Client: The target is Dps, a DNA-binding ferritin-like protein from an uncultured Caudovirales phage.

Target sequence: MKFTVKESQADVVSEFASMLVLGAASAHVSHWNTLGPGSFAAHEAMGTFYTELPELTDSVIEAIVQDEAKIILDGKALFVGETPLALVQYIQSQVKAMRVQPGFPQDSEVQNLVDSIAELCRHTIFKLKRLK

Starting minibinder: SELVEASEELIEIMNRNGMSNNAKQIVEFILRVAREAEKNPGDKKIFKLLRHYKIVLQLIQQLVREKQEEKARQ

Co-folded model of the target and the binder:
């Protein structure tokens, strides 16, 4: 029996960054593809989401990476959800799962910044559900 | 501009190689944003997004290279 392991394994921080970087782009595309004339509140909610998420991601990564300028991003994390709501819910679930994994920093300063991402997800989901 | 040219080239490669619709949609959107930035060079909001999309484009280029390498090994 043969096991194949990548030459270098992405750490959980790199997986987290990749998921968020690609998730913001996916959210932007998903919003554009599903936007209709009757969705002005959804447009505002998603516009805030995909604009703020990259900045929050940078803040988390900068808090984790001290004097090491390299995070190894992986395009295999790419995901495009069917709807804006499904996509944001997916991102929310991944944040919840990854922030407690071994290797993810548990320092309160880092976790506070992750909380800002979780809050953005929660607020966006609330707005998207309210529009039904 | 550099982002426009890279995006156009990647779209051509993806069309020839049958890449996923998801990755193509993202690159096509990046191209649209890059072209809008060329028309509005003073818009700081667009330039903040360009840095992010440059990274995303590089990640999709990586996916395309990996797909091409897999085909070459068959």
């Amino acid at each position: 029996m043969k096991f194949t392991v990548k030459e270098s394994q992405a750490d959980v921080v790199s997986e987290f960054a990749s998921m968020l970087v690609l998730g913001a782009a996916s959210a932007h595309v998903s919003h554009w593809n599903t936007l209709g004339p009757g969705s002005f509140a959804a447009h505002e909610a998603m516009g805030t989401f995909y604009t703020e998420l990259p900045e929050l991601t940078d803040s988390v990564i900068e808090a984790i990476v001290q004097d090491e300028a390299k995070i190894i991003l992986d395009g295999k994390a790419l995901f495009v959800g069917e709807t804006p709501l499904a996509l944001v819910q997916y991102i929310q679930s991944q944040v919840k799962a990854m922030r407690v994994q071994p290797g993810f920093p548990q320092d309160s300063e880092v976790q506070n910044l992750v909380d800002s991402i979780a809050e953005l997800c929660r607020h966006t989901i609330f707005k998207l559900k309210r529009l039904k | 501009s550099e982002l426009v040219e890279a995006s156009e080239e990647l779209i051509e490669i993806m069309n020839r190689n049958g890449m996923s619709n998801n990755a193509k949609q993202i690159v096509e959107f990046i191209l649209r944003v890059a072209r809008e930035a060329e028309k509005n060079p003073g818009d700081k909001k667009i330039f903040k997004l360009l840095r992010h999309y440059k990274i995303v484009l590089q990640l999709i280029q990586q996916l395309v290279r990996e797909k091409q390498e897999e085909k070459a090994r068959q």

Consultant: All structures and outcomes here are computed predictions, untested by experiment.

Client: Binder H52, in helix 3, lies against target V21 and P54 and hydrogen-bonds to the V21 backbone. Rate H52Q: helps, hurts, or neutral?

Consultant: It helps predicted binding, and this variant becomes the working design. Q52 has no stable partner. Binder L49 gains target H28, while binder Q25 loses its hydrogen bond to target N33 and binder R51 its salt bridge to target D58. These contacts do not explain the gain.

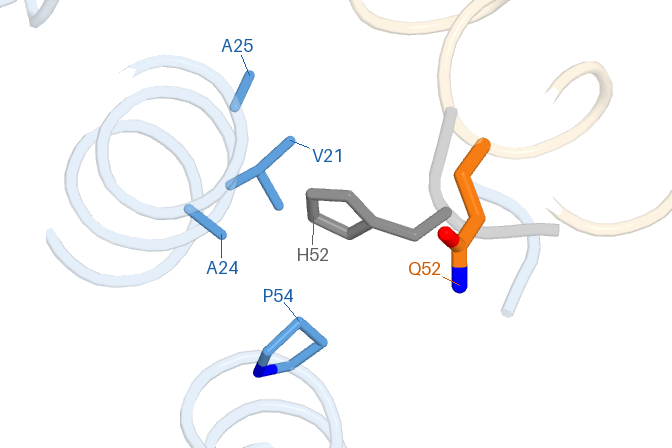
H52Q, with the old side chain gray, the new one orange, and target V21, A24, A25 and P54 blue. Throughout, dashed lines are the polar contacts of just the one model drawn; the description keeps to bonds found in a majority of the models.

Client: Binder E66, in helix 3, sits near target D74, which is also negative. How does E66N fare against the working design?

Consultant: It is predicted to fare worse, with no reliable placement on the target. Removing a repulsion might be expected to help, so that contact cannot account for the loss.

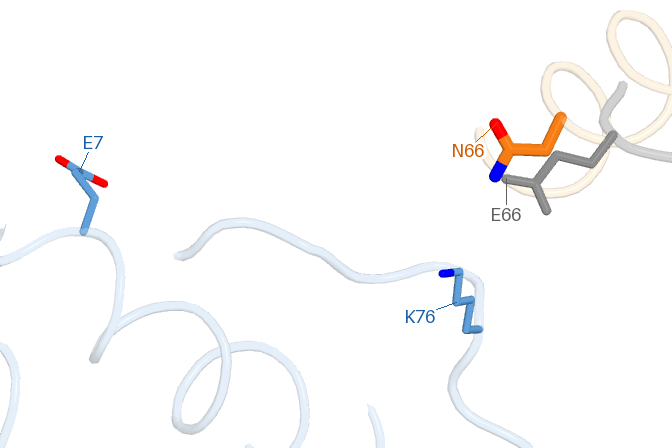
E66N beside target E7 and K76.

Client: Binder L63, in helix 3, rests against target G75, K76 and L78. Summarise the binding consequence of L63E.

Consultant: Greatly reduced predicted binding, and the docking becomes uncertain. A carboxylate probably pays heavily for shedding water where leucine fits comfortably.

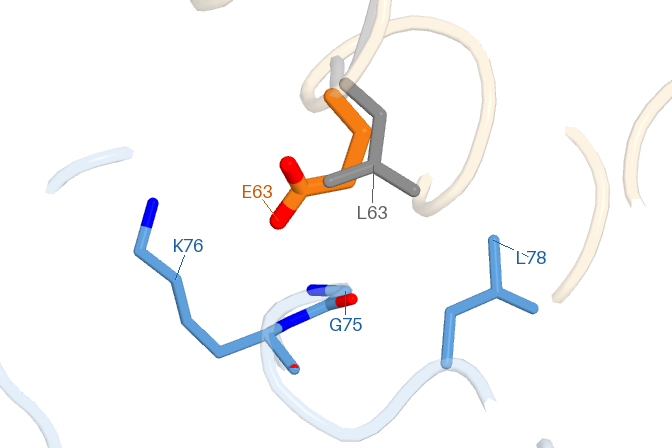
L63E with target G75, K76 and L78.

Client: A turn away, binder L59 nestles among target V5, L22, L73, D74 and G75. What verdict would you give L59F?

Consultant: Strongly unfavourable; modelled binding falls sharply. No dependable pose emerges. Phenylalanine is still hydrophobic, so the likely problem is a rigid ring too large for the space.

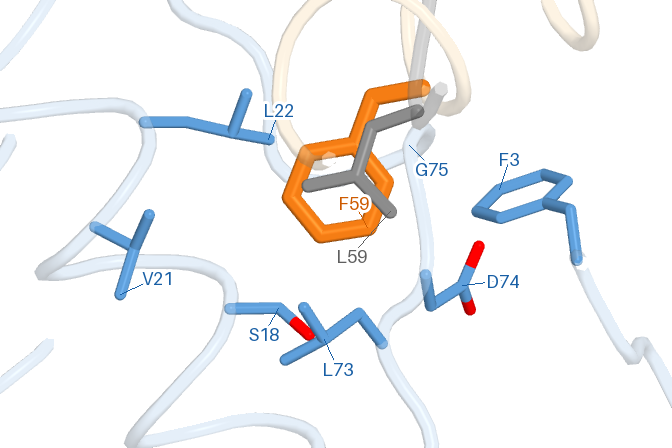
L59F among target residues including L22, L73, D74 and G75.

Client: Binder S20, in a loop, grazes target L78 and V80. Does S20H make it bind better?

Consultant: No, it is predicted to bind far worse, and its placement is unclear. The loop may need a small residue, though such light contacts leave the cause open.

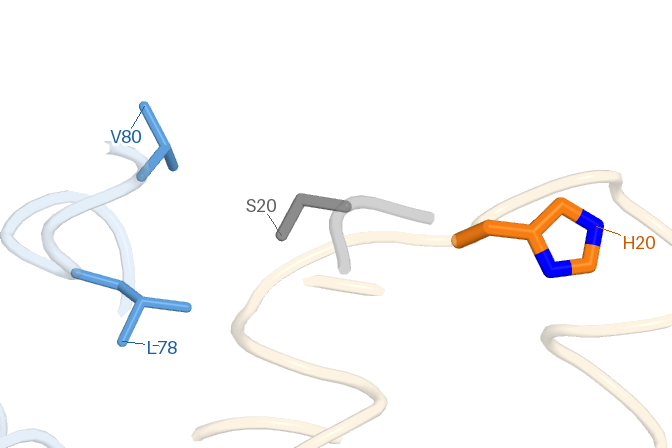
S20H, laid onto the earlier design's pose, near target L78 and V80.

Client: Binder A23, in helix 2, only brushes target L78. Does A23M help, hurt, or make no difference?

Consultant: It hurts badly in the prediction, leaving no trustworthy pose. There may be room here for little more than a methyl group.

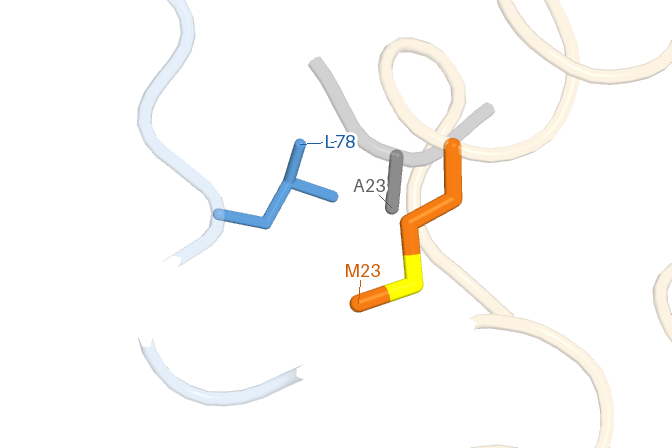
A23M next to target L78.

Client: Binder Y53, in helix 3, presses against target A25 and H28 and hydrogen-bonds to the latter. How does Y53S compare?

Consultant: Its computed binding is worse. S53 makes no lasting target contact. Serine keeps a hydroxyl but presumably lacks the reach and packing surface of the ring.

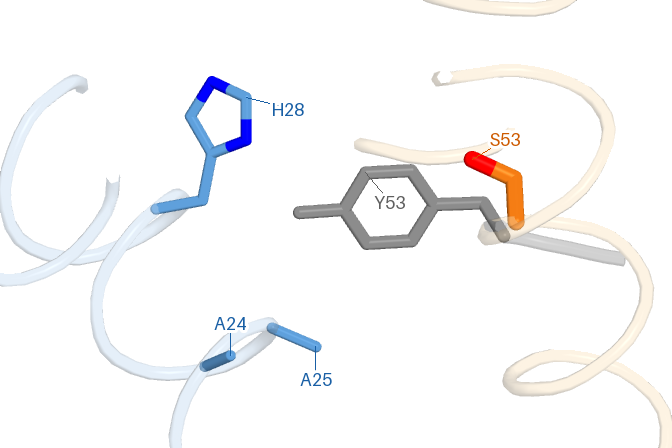
Y53S with target A24, A25 and H28.

Client: Back to binder L63, against target G75, K76 and L78. What is the consequence of L63K?

Consultant: Much reduced binding is predicted, again without a reliable pose. Since both charges do poorly, the site probably favours a nonpolar side chain.

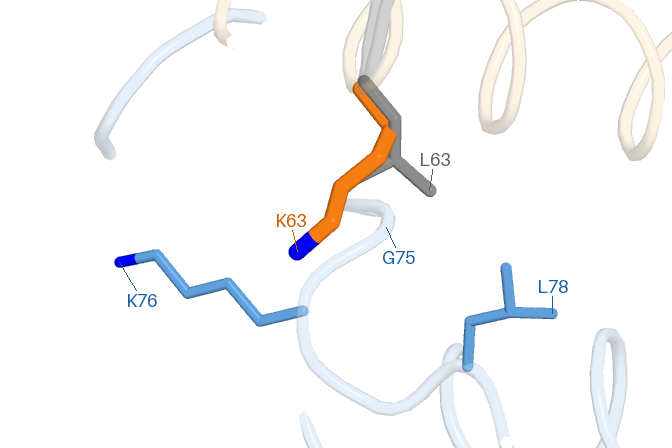
L63K with target G75, K76 and L78.

Client: Binder F29, in helix 2, leans on target H28, V29 and W32. Your verdict on F29M?

Consultant: Favourable; predicted binding goes up, making the working design H52Q+F29M. M29 keeps those partners and adds target A25. Binder I26 also reaches A25, and binder Q25 meets target V29 and regains its hydrogen bond to N33, while binder L49 leaves target H28. Flexible methionine may let helix 2 settle closer than the ring allows.

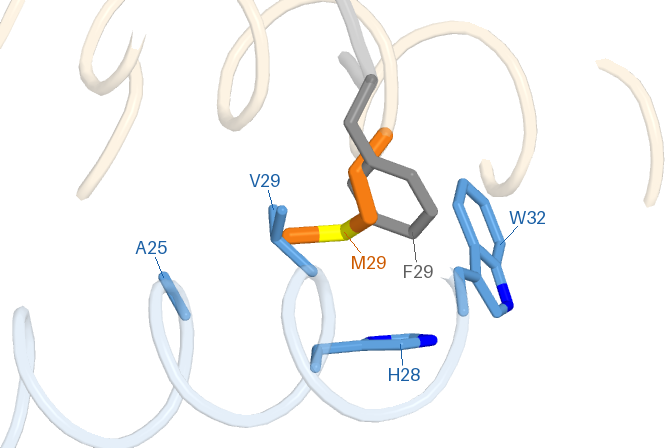
F29M with target A25, H28, V29 and W32.

Client: Next door, binder E28 skims target W32. Does E28Q improve binding?

Consultant: No, modelled binding stays about the same, so E28 remains. Q28 has no consistent partner, and binder Q25 loses its bond to target N33. Neither that bond nor the charge seems essential.

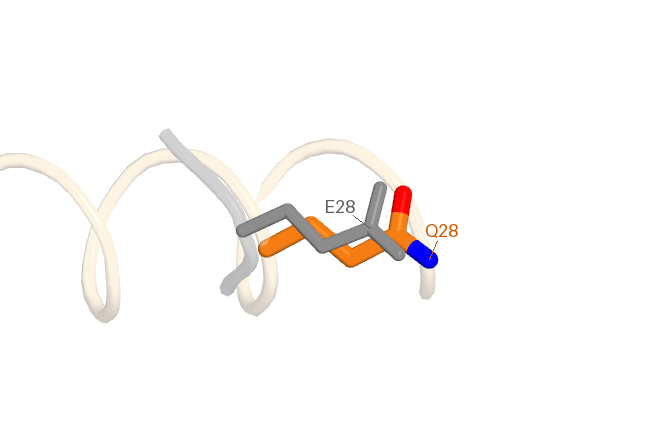
E28Q, with no target residue close enough to draw.

Client: Binder L63 still touches target G75, K76 and L78. How do you rate L63Y?

Consultant: It hurts predicted binding. Y63 keeps target L78 and reaches L73, but gives up G75 and K76. The ring probably matches this surface less well than leucine.

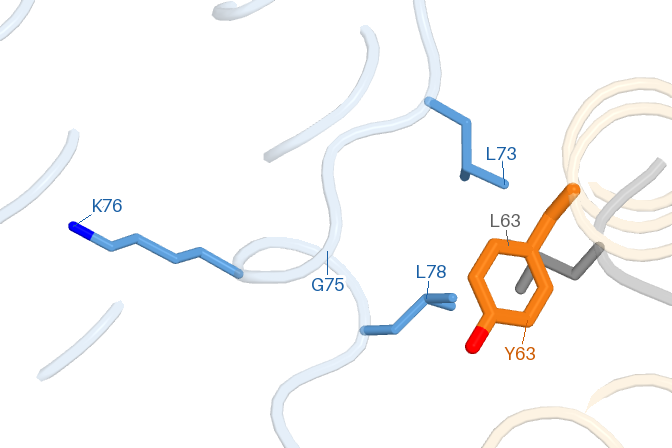
L63Y with target L73, G75, K76 and L78.

Client: Binder E66 now makes only glancing contact with target K76. How does E66I fare?

Consultant: Worse, by prediction. I66 meets target E7, while binder L63 loses target K76. With asparagine also unfavourable, glutamate's charge may be useful near that lysine.

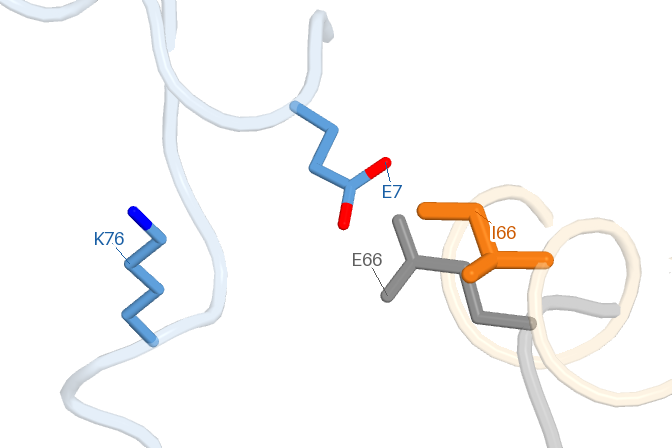
E66I with target E7 and K76.

Client: Summarise L63W, which replaces the same leucine lying on target G75, K76 and L78.

Consultant: Reduced computed binding. W63 finds no stable contact, although binder K48 gains target E55 and binder L49 gains target Y50. The bulky ring may shift the binder instead of fitting in.

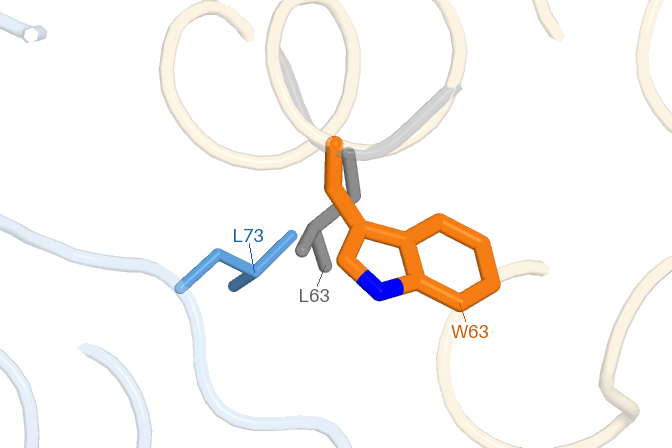
L63W near target L73, with the old binder laid onto the new pose.

Client: And your verdict on L63P, at that same patch of target G75, K76 and L78?

Consultant: Unfavourable; expected binding goes down. P63 has no lasting hold on the target, though binder I26 gains target L78 and binder L49 gains target Y50. Proline likely lacks the reach and may distort the helix.

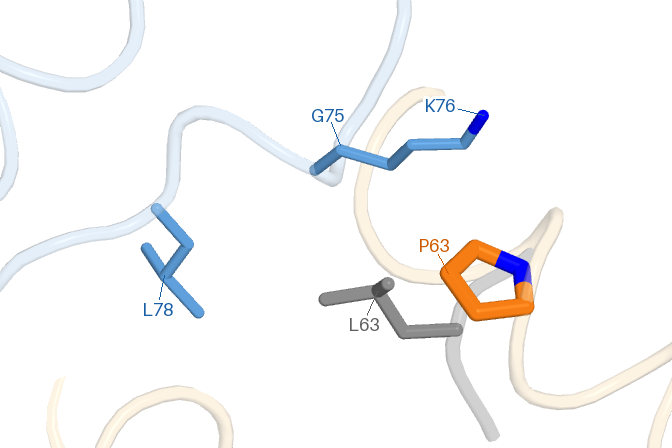
L63P with target G75, K76 and L78.

Client: Does E66P, replacing the glutamate that brushes target K76, give better binding?

Consultant: No, it is modelled to bind worse. P66 has no steady partner. Loss of the charge fits all the substitutions here, and proline may also disturb the helix. The working design remains H52Q+F29M.

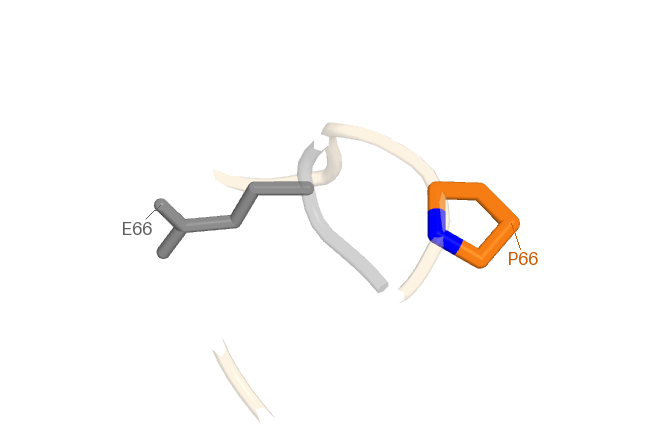
E66P, with the old binder laid onto the new pose and no target residue near enough to draw.

Client: Binder Q52 now rests on target V21 and P54. Rate Q52H, a return to the starting residue.

Consultant: It helps predicted binding, leaving F29M as the working design's only substitution. H52 contacts target P54, T57 and D58 and hydrogen-bonds to D58, while binder L49 gains target Y50. In the starting design, this histidine bonds to the target V21 backbone instead. M29 may seat the binder differently, which would explain why the preference reverses.

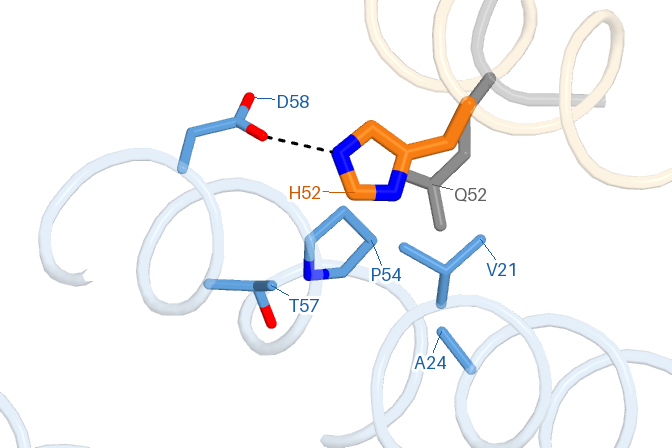
Q52H with target V21, A24, P54, T57 and D58.

Client: Binder N22, in helix 2, touches target V80. How does N22M fare?

Consultant: About equally in the prediction, so N22 stays. M22 keeps target V80 and adds S26 and V29, but binder R51 loses its salt bridge to target D58. The changes may cancel.

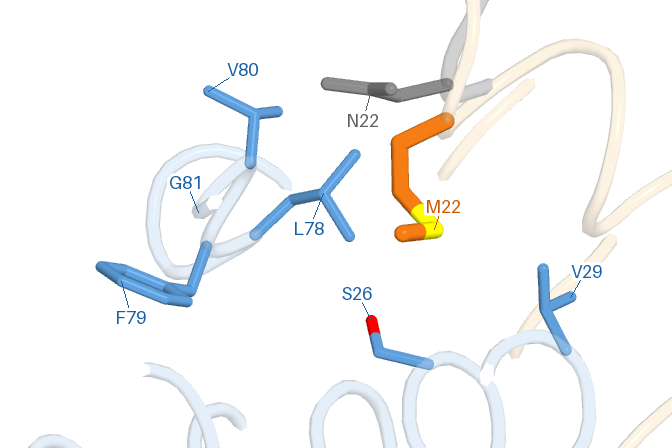
N22M near target residues including S26, V29 and V80.

Client: Binder I60, in helix 3, has no consistent target contact. Summarise the consequence of I60M.

Consultant: Enhanced predicted binding, and the substitution is kept. M60 reaches target L78, as does binder I26. Binder E66 forms a salt bridge with target K76 while nearing the like-charged D74, and binder V56 loses target V21. The longer, unbranched side chain probably spans a gap that isoleucine cannot.

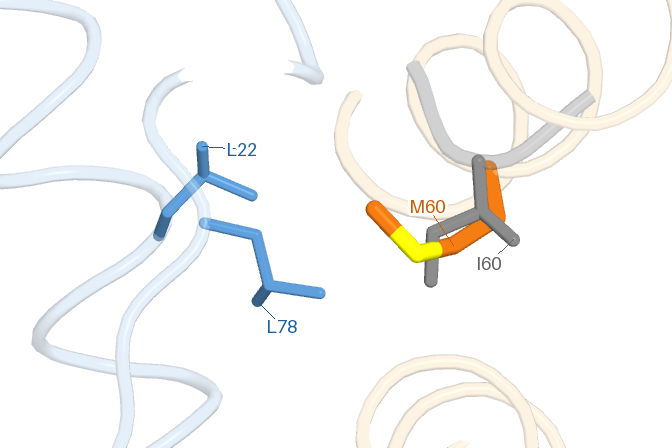
I60M with target L22 and L78.

Client: Which design is best overall?

Consultant: F29M+I60M, which is predicted to bind far better than the start and has a confidently modelled interface.

Its sequence: SELVEASEELIEIMNRNGMSNNAKQIVEMILRVAREAEKNPGDKKIFKLLRHYKIVLQLMQQLVREKQEEKARQ

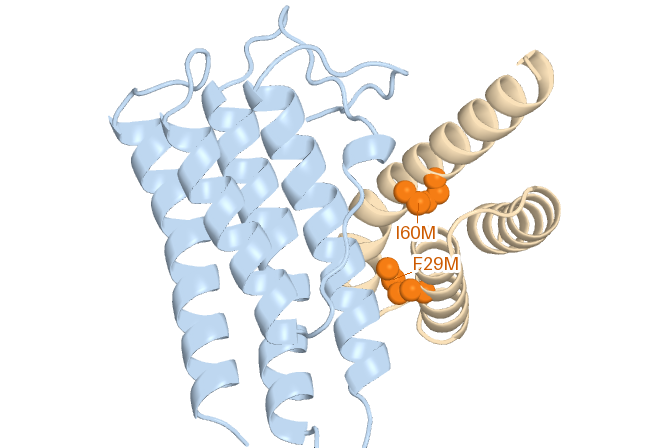
The whole final complex, with the target pale blue, the binder pale orange, and the F29M and I60M side chains as orange spheres.

Client: What does this target want from a binder?

Consultant: The predictions favour closely fitted, largely nonpolar packing from helices 2 and 3. Binder I26, M29 and Y53 cover the target helix bearing A25, H28, V29 and W32, with flexible methionine preferred at 29 and tyrosine over serine at 53. Binder L59, M60 and L63 cover target L22, L73 to K76, and L78, favouring leucine at 59 and 63 and methionine's reach at 60.

Polar contacts border this core: binder K48 pairs with target E55, binder R51 and H52 with target D58, and binder E66 with target K76. Glutamate is preferred at 66, while histidine beats glutamine at 52 only alongside M29.

The predictions argue against charge, aromatic rings or proline at binder position 63, phenylalanine at 59, and bulky replacements for S20 or A23. They also suggest that extra contacts alone need not help, and that a position is worth revisiting once the surrounding interface changes.